Editing a minibinder against bacterial acylphosphatase

The target is a bacterial acylphosphatase, a small enzyme that hydrolyzes acyl phosphates.

Target sequence: METRCYTVTGRVQGVGFRFTARQTARKLEIKGWVRNNPDGSVTVLAHAERHALDALESFLQRGPYGARVDGVDVEIVENTDVGEEFHVRH

Its site includes the loop residues G10, R11 and Q13 through G16, the helical residues F17 through T20 and Q23, the strand residue N36, and the further loop residues Y65, G66, R68 and H90.

The starting minibinder has 91 residues: MSKREIAEAKLKIMKKRVKVAKKISPKLAKKFEKLVKELKEIIEKGEYEKIPELQEKKDDVIDEGMLEIQENKKVMKEFGELYEEYYKVSQ

The predicted pose of the binder on its target:
Amino acid sequence: METRCYTVTGRVQGVGFRFTARQTARKLEIKGWVRNNPDGSVTVLAHAERHALDALESFLQRGPYGARVDGVDVEIVENTDVGEEFHVRH
Amino acid sequence: MSKREIAEAKLKIMKKRVKVAKKISPKLAKKFEKLVKELKEIIEKGEYEKIPELQEKKDDVIDEGMLEIQENKKVMKEFGELYEEYYKVSQ
């Protein structure tokens, strides 16, 4: 189990990115959240086994239809409150 | 473009979203119709500073509807084209 903080850049807001990320994360039993940032990027905080996180990362690189993902930066973080579910944070 | 002209262009795009949404979900179309009414009111009153909050609501409606939108390739393409049009006007 580890916690990763993803920063997704590109045309990634207003294209259903947050809800499709939530859908993917819940199927993978990943805990955490996704948020639109003021600068147009999307932050995804995800806590799970490495295999599940790798699968989520593959989705983030692709995005839903309508998105154009220009980059996915990853940082491993510690002692983060992720709760018991995956949710959209505002 | 003036603030009014940009807002009017966004209103036209939102009306197109209603039309496209009706093809797959009356519930989704009603959510966009509510945003059309809100944007009309913003334009009529000249309250352009409220547009960023409206854009957040618009993003929420799209996110909530994506499960239905992604199941129809033609509708997904139409929304993709509207995403591009909206992005251009917002610059």
């Amino acid at each position: 189990m580890e916690t990763r903080c993803y920063t997704v850049t590109g045309r990634v807001q207003g294209v259903g990115f947050r809800f499709t990320a939530r859908q993917t994360a819940r199927k993978l039993e990943i805990k955490g959240w996704v948020r639109n940032n003021p600068d147009g990027s999307v932050t995804v905080l995800a806590h799970a086994e490495r295999h599940a996180l790798d699968a989520l990362e593959s989705f983030l690189q692709r995005g839903p239809y309508g998105a154009r993902v220009d980059g996915v930066d990853v940082e491993i973080v510690e002692n983060t409150d992720v709760g018991e579910e995956f949710h959209v944070r505002h | 473009m003036s603030k009014r002209e940009i807002a009017e262009a966004k209103l036209k795009i939102m009306k197109k979203r209603v039309k496209v949404a009706k093809k797959i979900s009356p519930k989704l179309a009603k959510k966009f119709e509510k945003l059309v009414k809100e944007l009309k009111e913003i334009i009529e009153k000249g309250e352009y500073e409220k547009i960023p909050e409206l854009q957040e609501k618009k993003d929420d409606v799209i996110d909530e509807g994506m499960l239905e939108i992604q199941e129809n390739k033609k509708v997904m393409k139409e929304f993709g084209e509207l995403y591009e049009e909206y992005y251009k006007v917002s610059q």

All structures and binding outcomes here are computed rather than measured, so they may be mistaken. Each step edits the template, meaning the best binder so far. The first template is the starting design, which has no reliable placement on the target.

Problem: How does D59N look for binding?

Solution: Unremarkable, with predicted binding about unchanged. The edit removes a negative charge from binder helix 3. Neither version docks convincingly, so there are no contacts to compare, and the template stays.

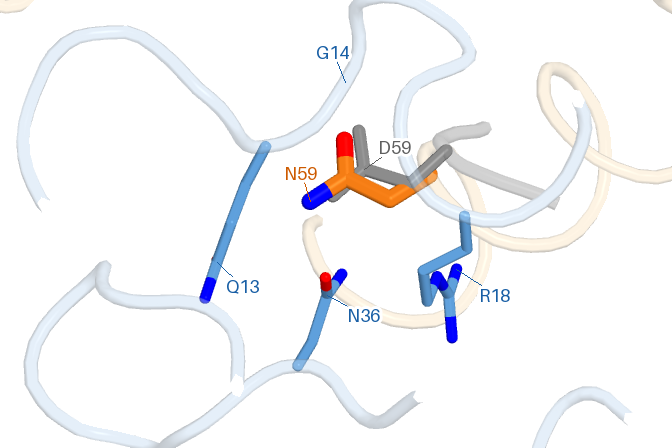
D59N near target Q13, G14, R18 and N36, with the old side chain gray, the new one orange and target residues blue. These views use one predicted model apiece and draw its polar contacts as dashes; a bond that most other predictions lack is treated as absent in the text.

Problem: Will M76H let the binder engage the target more strongly?

Solution: No, it is expected to engage about as strongly. A polar ring replaces a flexible, oily side chain in binder helix 4, but the placement remains uncertain. The edit is set aside.

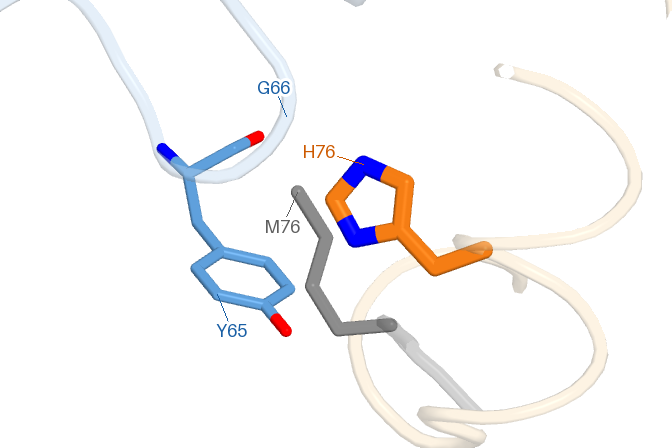
M76H with target Y65 and G66.

Problem: Could you tell me whether K3E loses or gains affinity relative to the template?

Solution: Neither gain nor loss is predicted. Reversing this charge in binder helix 1 still leaves no trustworthy interface, and the edit is not kept.

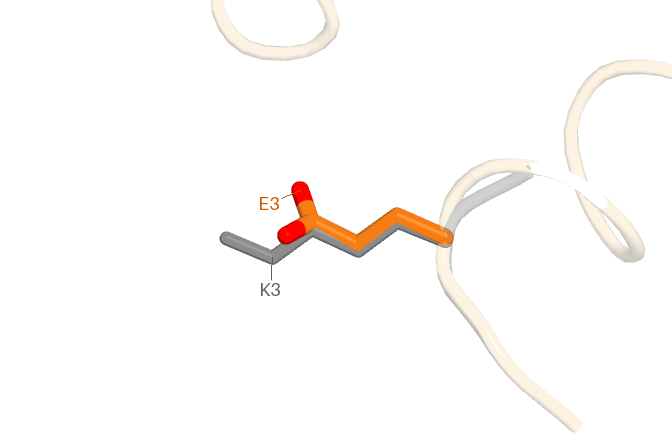
K3E, with the old binder laid onto the new pose and no target residue near enough to draw.

Problem: Should the I62V/E84L variant bind worse than the template?

Solution: Yes, it is predicted to bind worse. Binder helix 3 loses a little hydrophobic bulk, while helix 4 trades an acid for leucine. With neither design reliably placed, contacts cannot explain the decline or assign it to one edit. Both are dropped.

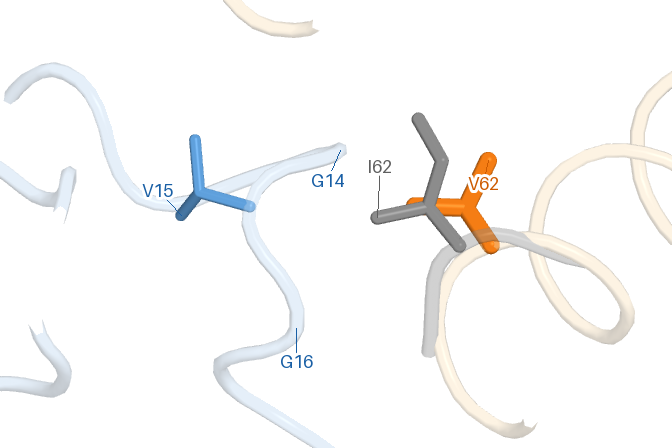
I62V with target G14, V15 and G16.

Problem: What is the verdict on M76H/Y83Q: tighter, looser or the same?

Solution: Tighter, by prediction, and the binder now has a well-defined position. In its helix 4, H76 rests against target Y65. Binder Q83 hydrogen-bonds to the backbone of target Q13 and lies against G14 and V15 in the same loop.

A slim amide plausibly fits this exposed backbone better than a bulky tyrosine. Since M76H alone changed little, Y83Q seems necessary for the gain, though it may not be sufficient. Both edits enter the template.

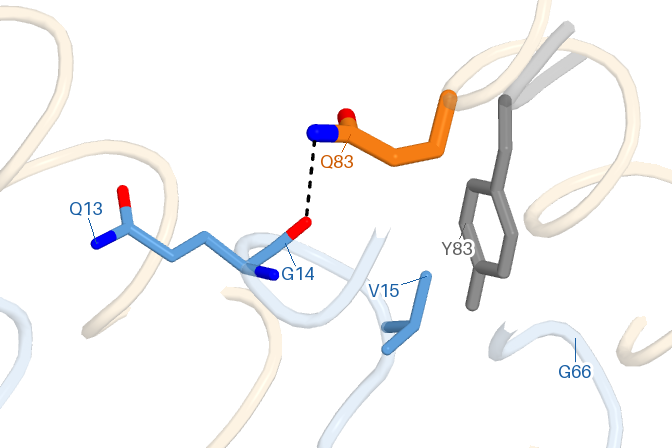
Y83Q with target Q13, G14, V15 and G66.

Problem: How does D60N/D63F look for binding?

Solution: Very poor; predicted binding deteriorates sharply. In the template, both helix 3 aspartates form salt bridges with target R18. Binder D60 also touches and hydrogen-bonds to target H90, while binder D63 lies against target R18 and F19. The variant loses its reliable placement, plausibly because two charge partners of the arginine vanish together. Neither edit is kept.

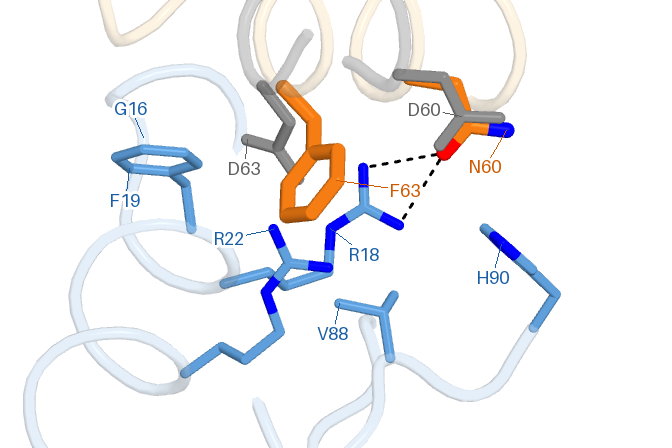
D60N/D63F with target residues including R18, F19 and H90.

Problem: Will Q70Y make the binder hold the target more strongly?

Solution: No, less strongly in the prediction. Binder Q70, in helix 3, only grazes target F19, and the tyrosine finds no lasting contact despite the nearby aromatic ring. Binder M66 gains a contact with target G16, so the contacts do not clearly explain the loss. The template keeps Q70.

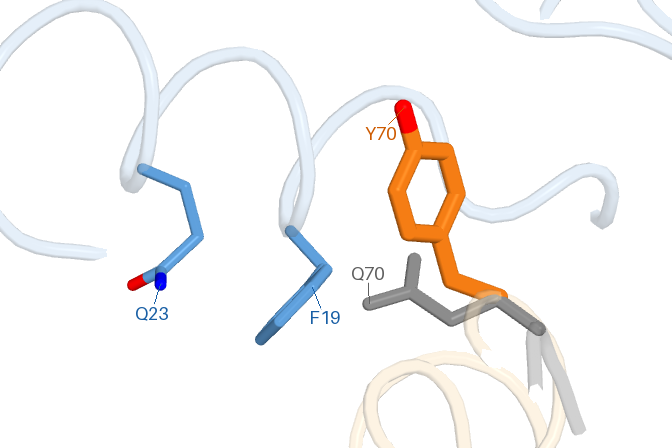
Q70Y with target F19 and Q23.

Problem: Does K58Q lose or gain affinity relative to the template?

Solution: It gains predicted affinity. Binder K58, in helix 3, just brushes target G14, and the glutamine has no persistent target contact, so direct contacts do not account for the gain. Removing a positive charge near an arginine-bearing site may help. K58Q joins the template.

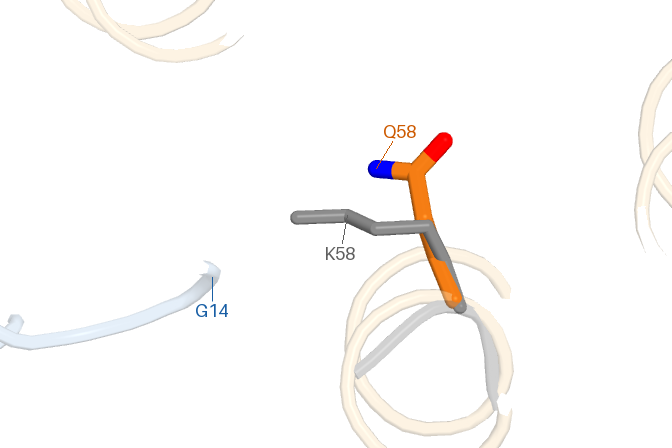
K58Q with target G14.

Problem: May I ask whether D59E should bind worse than the template?

Solution: Yes, far worse, as computed. Binder D59, in helix 3, lies against target R18, forms a salt bridge with it, and hydrogen-bonds to target N36 and the G14 backbone. Glutamate keeps those hydrogen bonds and adds a backbone hydrogen bond with R18, but loses the salt bridge and packing.

Elsewhere, binder D63 leaves target F19, and binder E84 loses its salt bridge with target R11. The charge is unchanged, so the extra methylene probably misplaces the carboxylate and disturbs the wider fit. D59 stays.

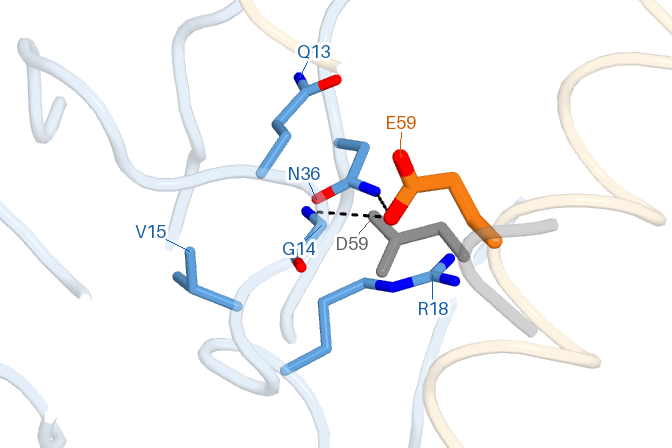
D59E with target Q13, G14, V15, R18 and N36.

Problem: Give a verdict on D63L: tighter, looser or the same binding?

Solution: Much looser, by prediction. Leucine might seem a suitable neighbor for target F19, but it cannot replace the aspartate's salt bridge with target R18, and the binder no longer docks convincingly. This single edit suggests that charge matters more here than an oily surface. The template is unchanged.

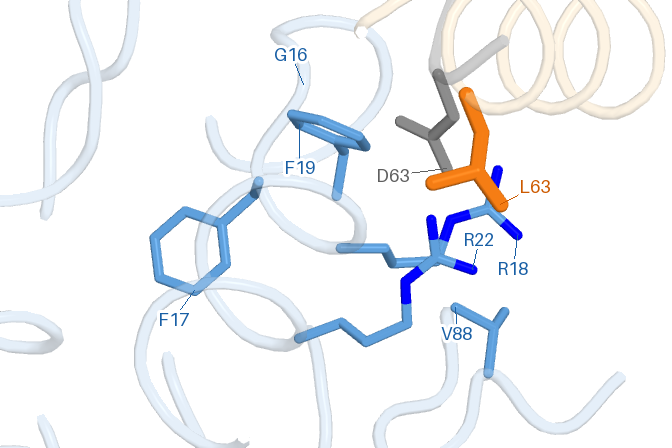
D63L with target residues including G16, R18 and F19.

Problem: How does binding look with E56T?

Solution: Very poor; modelled binding falls steeply. Binder E56, in helix 3, forms a salt bridge with target R18 and leans on target H90. The short, neutral threonine holds neither, probably lacking both charge and reach. Binder D60 also loses its hydrogen bond to H90, and a new contact between binder M66 and target G16 does not compensate. E56 stays.

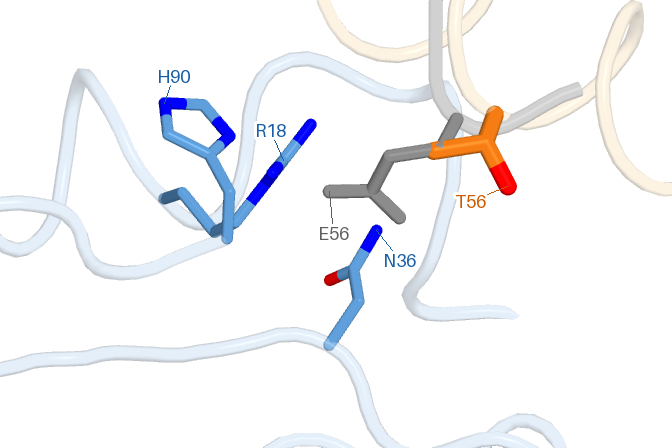
E56T with target R18, N36 and H90.

Problem: Will E56R/D63K let the binder engage more strongly?

Solution: No, it is expected to engage far less strongly. Two binder acids that paired with target R18 become positive, and the variant has no dependable placement. Repulsion from the arginine is a likely contributor, although each edit's share is unknown. Both are discarded.

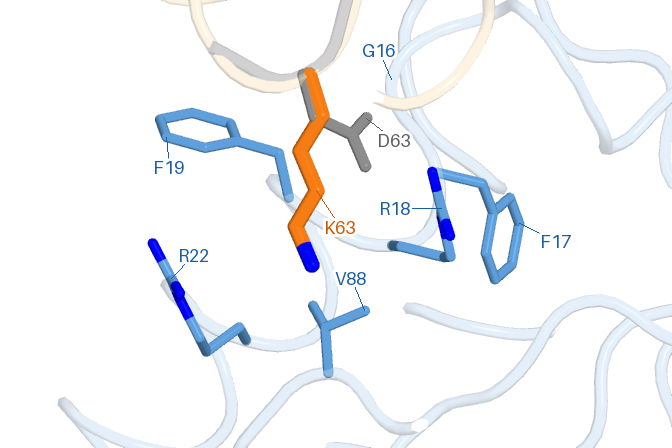
D63K, with the variant laid onto the earlier design's pose, near target residues including R18, F19 and R22.

Problem: Could you say whether D63G/L67G loses or gains affinity against the template?

Solution: It loses a great deal of predicted affinity. Binder position 63 gives up its salt bridge with target R18 and only skims target G16 and F19. Binder position 67 loses the leucine's hydrophobic contact with F19. Two flexible glycines may also destabilize helix 3, and these effects cannot be separated. The template stands.

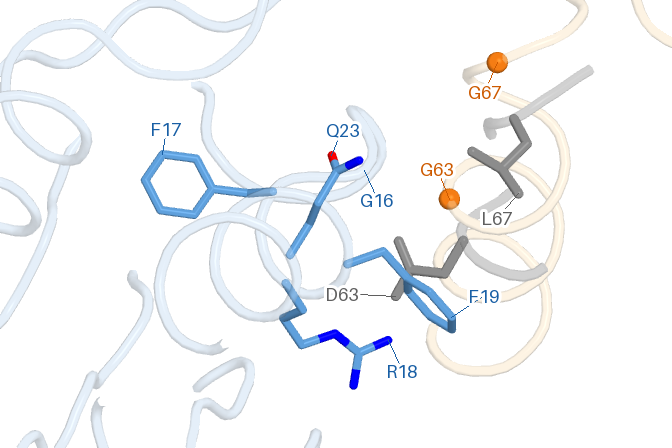
D63G/L67G with target residues including G16, R18 and F19.

Problem: Should we expect L67A/Y87V to bind worse than the template?

Solution: Yes, the prediction is far worse. Binder L67 sits against target F19, and binder Y87, in helix 4, against target R11. Neither smaller replacement keeps a stable contact. Bulk probably helps span the gap to the target, though either edit could dominate the loss. Neither is carried forward.

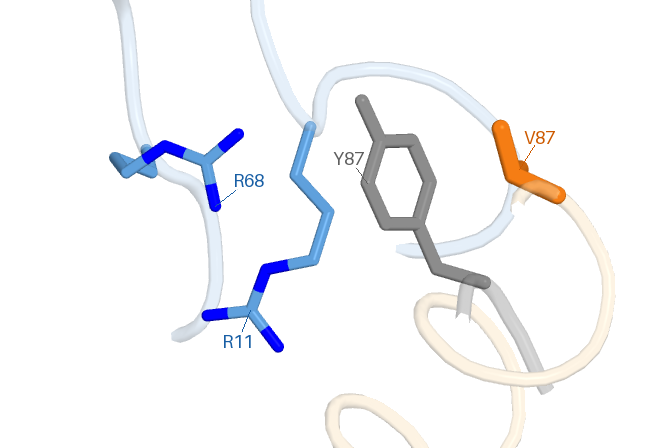
Y87V with target R11 and R68.

Problem: What is the verdict on H76M: tighter, looser or the same?

Solution: Much looser, as modelled. The restored methionine still touches target Y65, and binder Q83 even gains a hydrogen bond to the target G14 backbone, so the contacts leave the drop unexplained. Histidine's ring may suit Y65 better once the binder is docked, which would fit its lack of effect in the starting design. H76 stays.

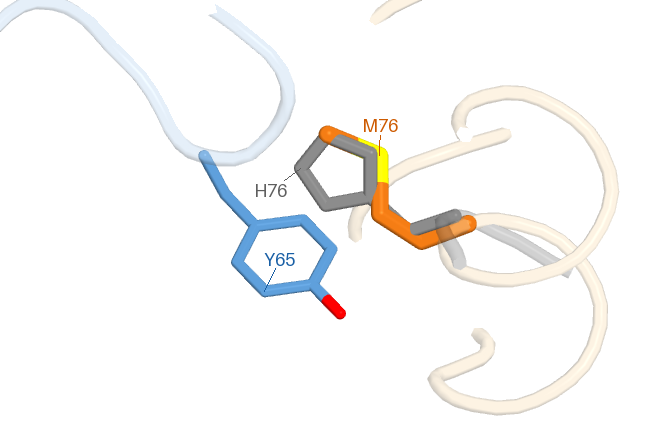
H76M with target Y65.

Problem: How does G80A look for binding?

Solution: Very promising; predicted binding improves greatly. Binder G80, in helix 4, lightly touches target R11, and alanine adds similarly faint contacts with target Y65 and G66. Meanwhile, binder D63 stops packing against target R18, and binder E84 loses its salt bridge with R11.

These changes hardly explain so large a gain. Alanine favors helices more than glycine does, so it may steady helix 4 while filling a little space. G80A enters the template.

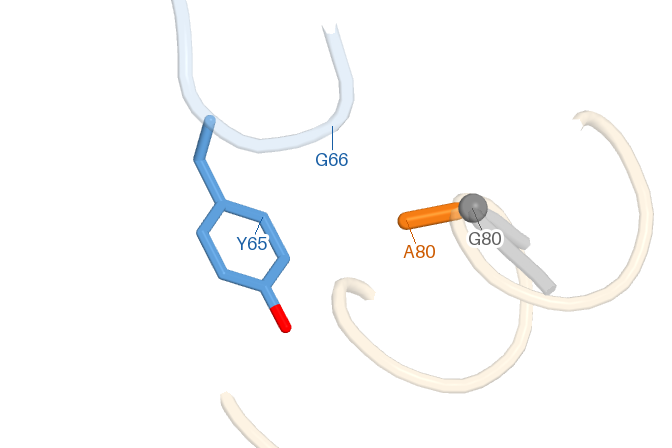
G80A with target Y65 and G66.

Problem: Will E56D let the binder engage the target more strongly?

Solution: No, less strongly, by prediction. In this template, E56 forms a salt bridge with target R18, hydrogen-bonds to target N36 and touches target H90. Aspartate keeps only the salt bridge, suggesting that glutamate's length matters along with its charge. The edit is dropped.

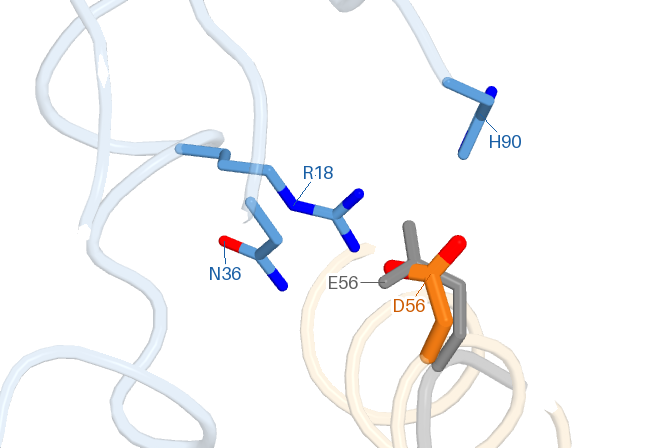
E56D with target R18, N36 and H90.

The best design overall carries K58Q/M76H/G80A/Y83Q. It is predicted to bind far better than the start, with a confidently modelled interface.

Final sequence: MSKREIAEAKLKIMKKRVKVAKKISPKLAKKFEKLVKELKEIIEKGEYEKIPELQEKQDDVIDEGMLEIQENKKVHKEFAELQEEYYKVSQ

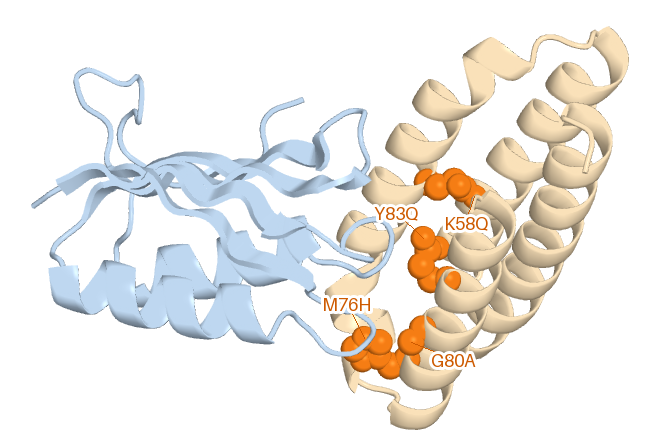
The whole final complex, with the target pale blue, the binder pale orange and side chains that differ from the start as orange spheres.

The predictions favor a binder whose helix 3 surrounds target R18 with acids at positions 56, 59, 60 and 63. Length matters as well as charge: glutamate is preferred at 56, where it also reaches target N36 and H90, and aspartate at 59, beside the target G14 backbone. Next to these acids, hydrophobic binder residues provide packing, with I62 against target G14, and M66 and L67 against target F19.

On binder helix 4, the predictions favor histidine at 76 against target Y65, alanine over glycine at 80, and glutamine at 83 to hydrogen-bond with the target Q13 backbone. Binder K77 also meets Y65, while binder E84 and Y87 lie against target R11, and Y87 hydrogen-bonds to target R68. Support for binder positions 60, 62, 67, 83, 84 and 87 comes from paired edits, and for 66 and 77 from modelled contacts alone.

At the interface's edge, the predictions prefer glutamine to lysine at binder position 58 and to tyrosine at 70. They disfavor neutralizing or reversing the acids around target R18, treating aspartate and glutamate as interchangeable, and shrinking the large side chains that face target F19 and R11.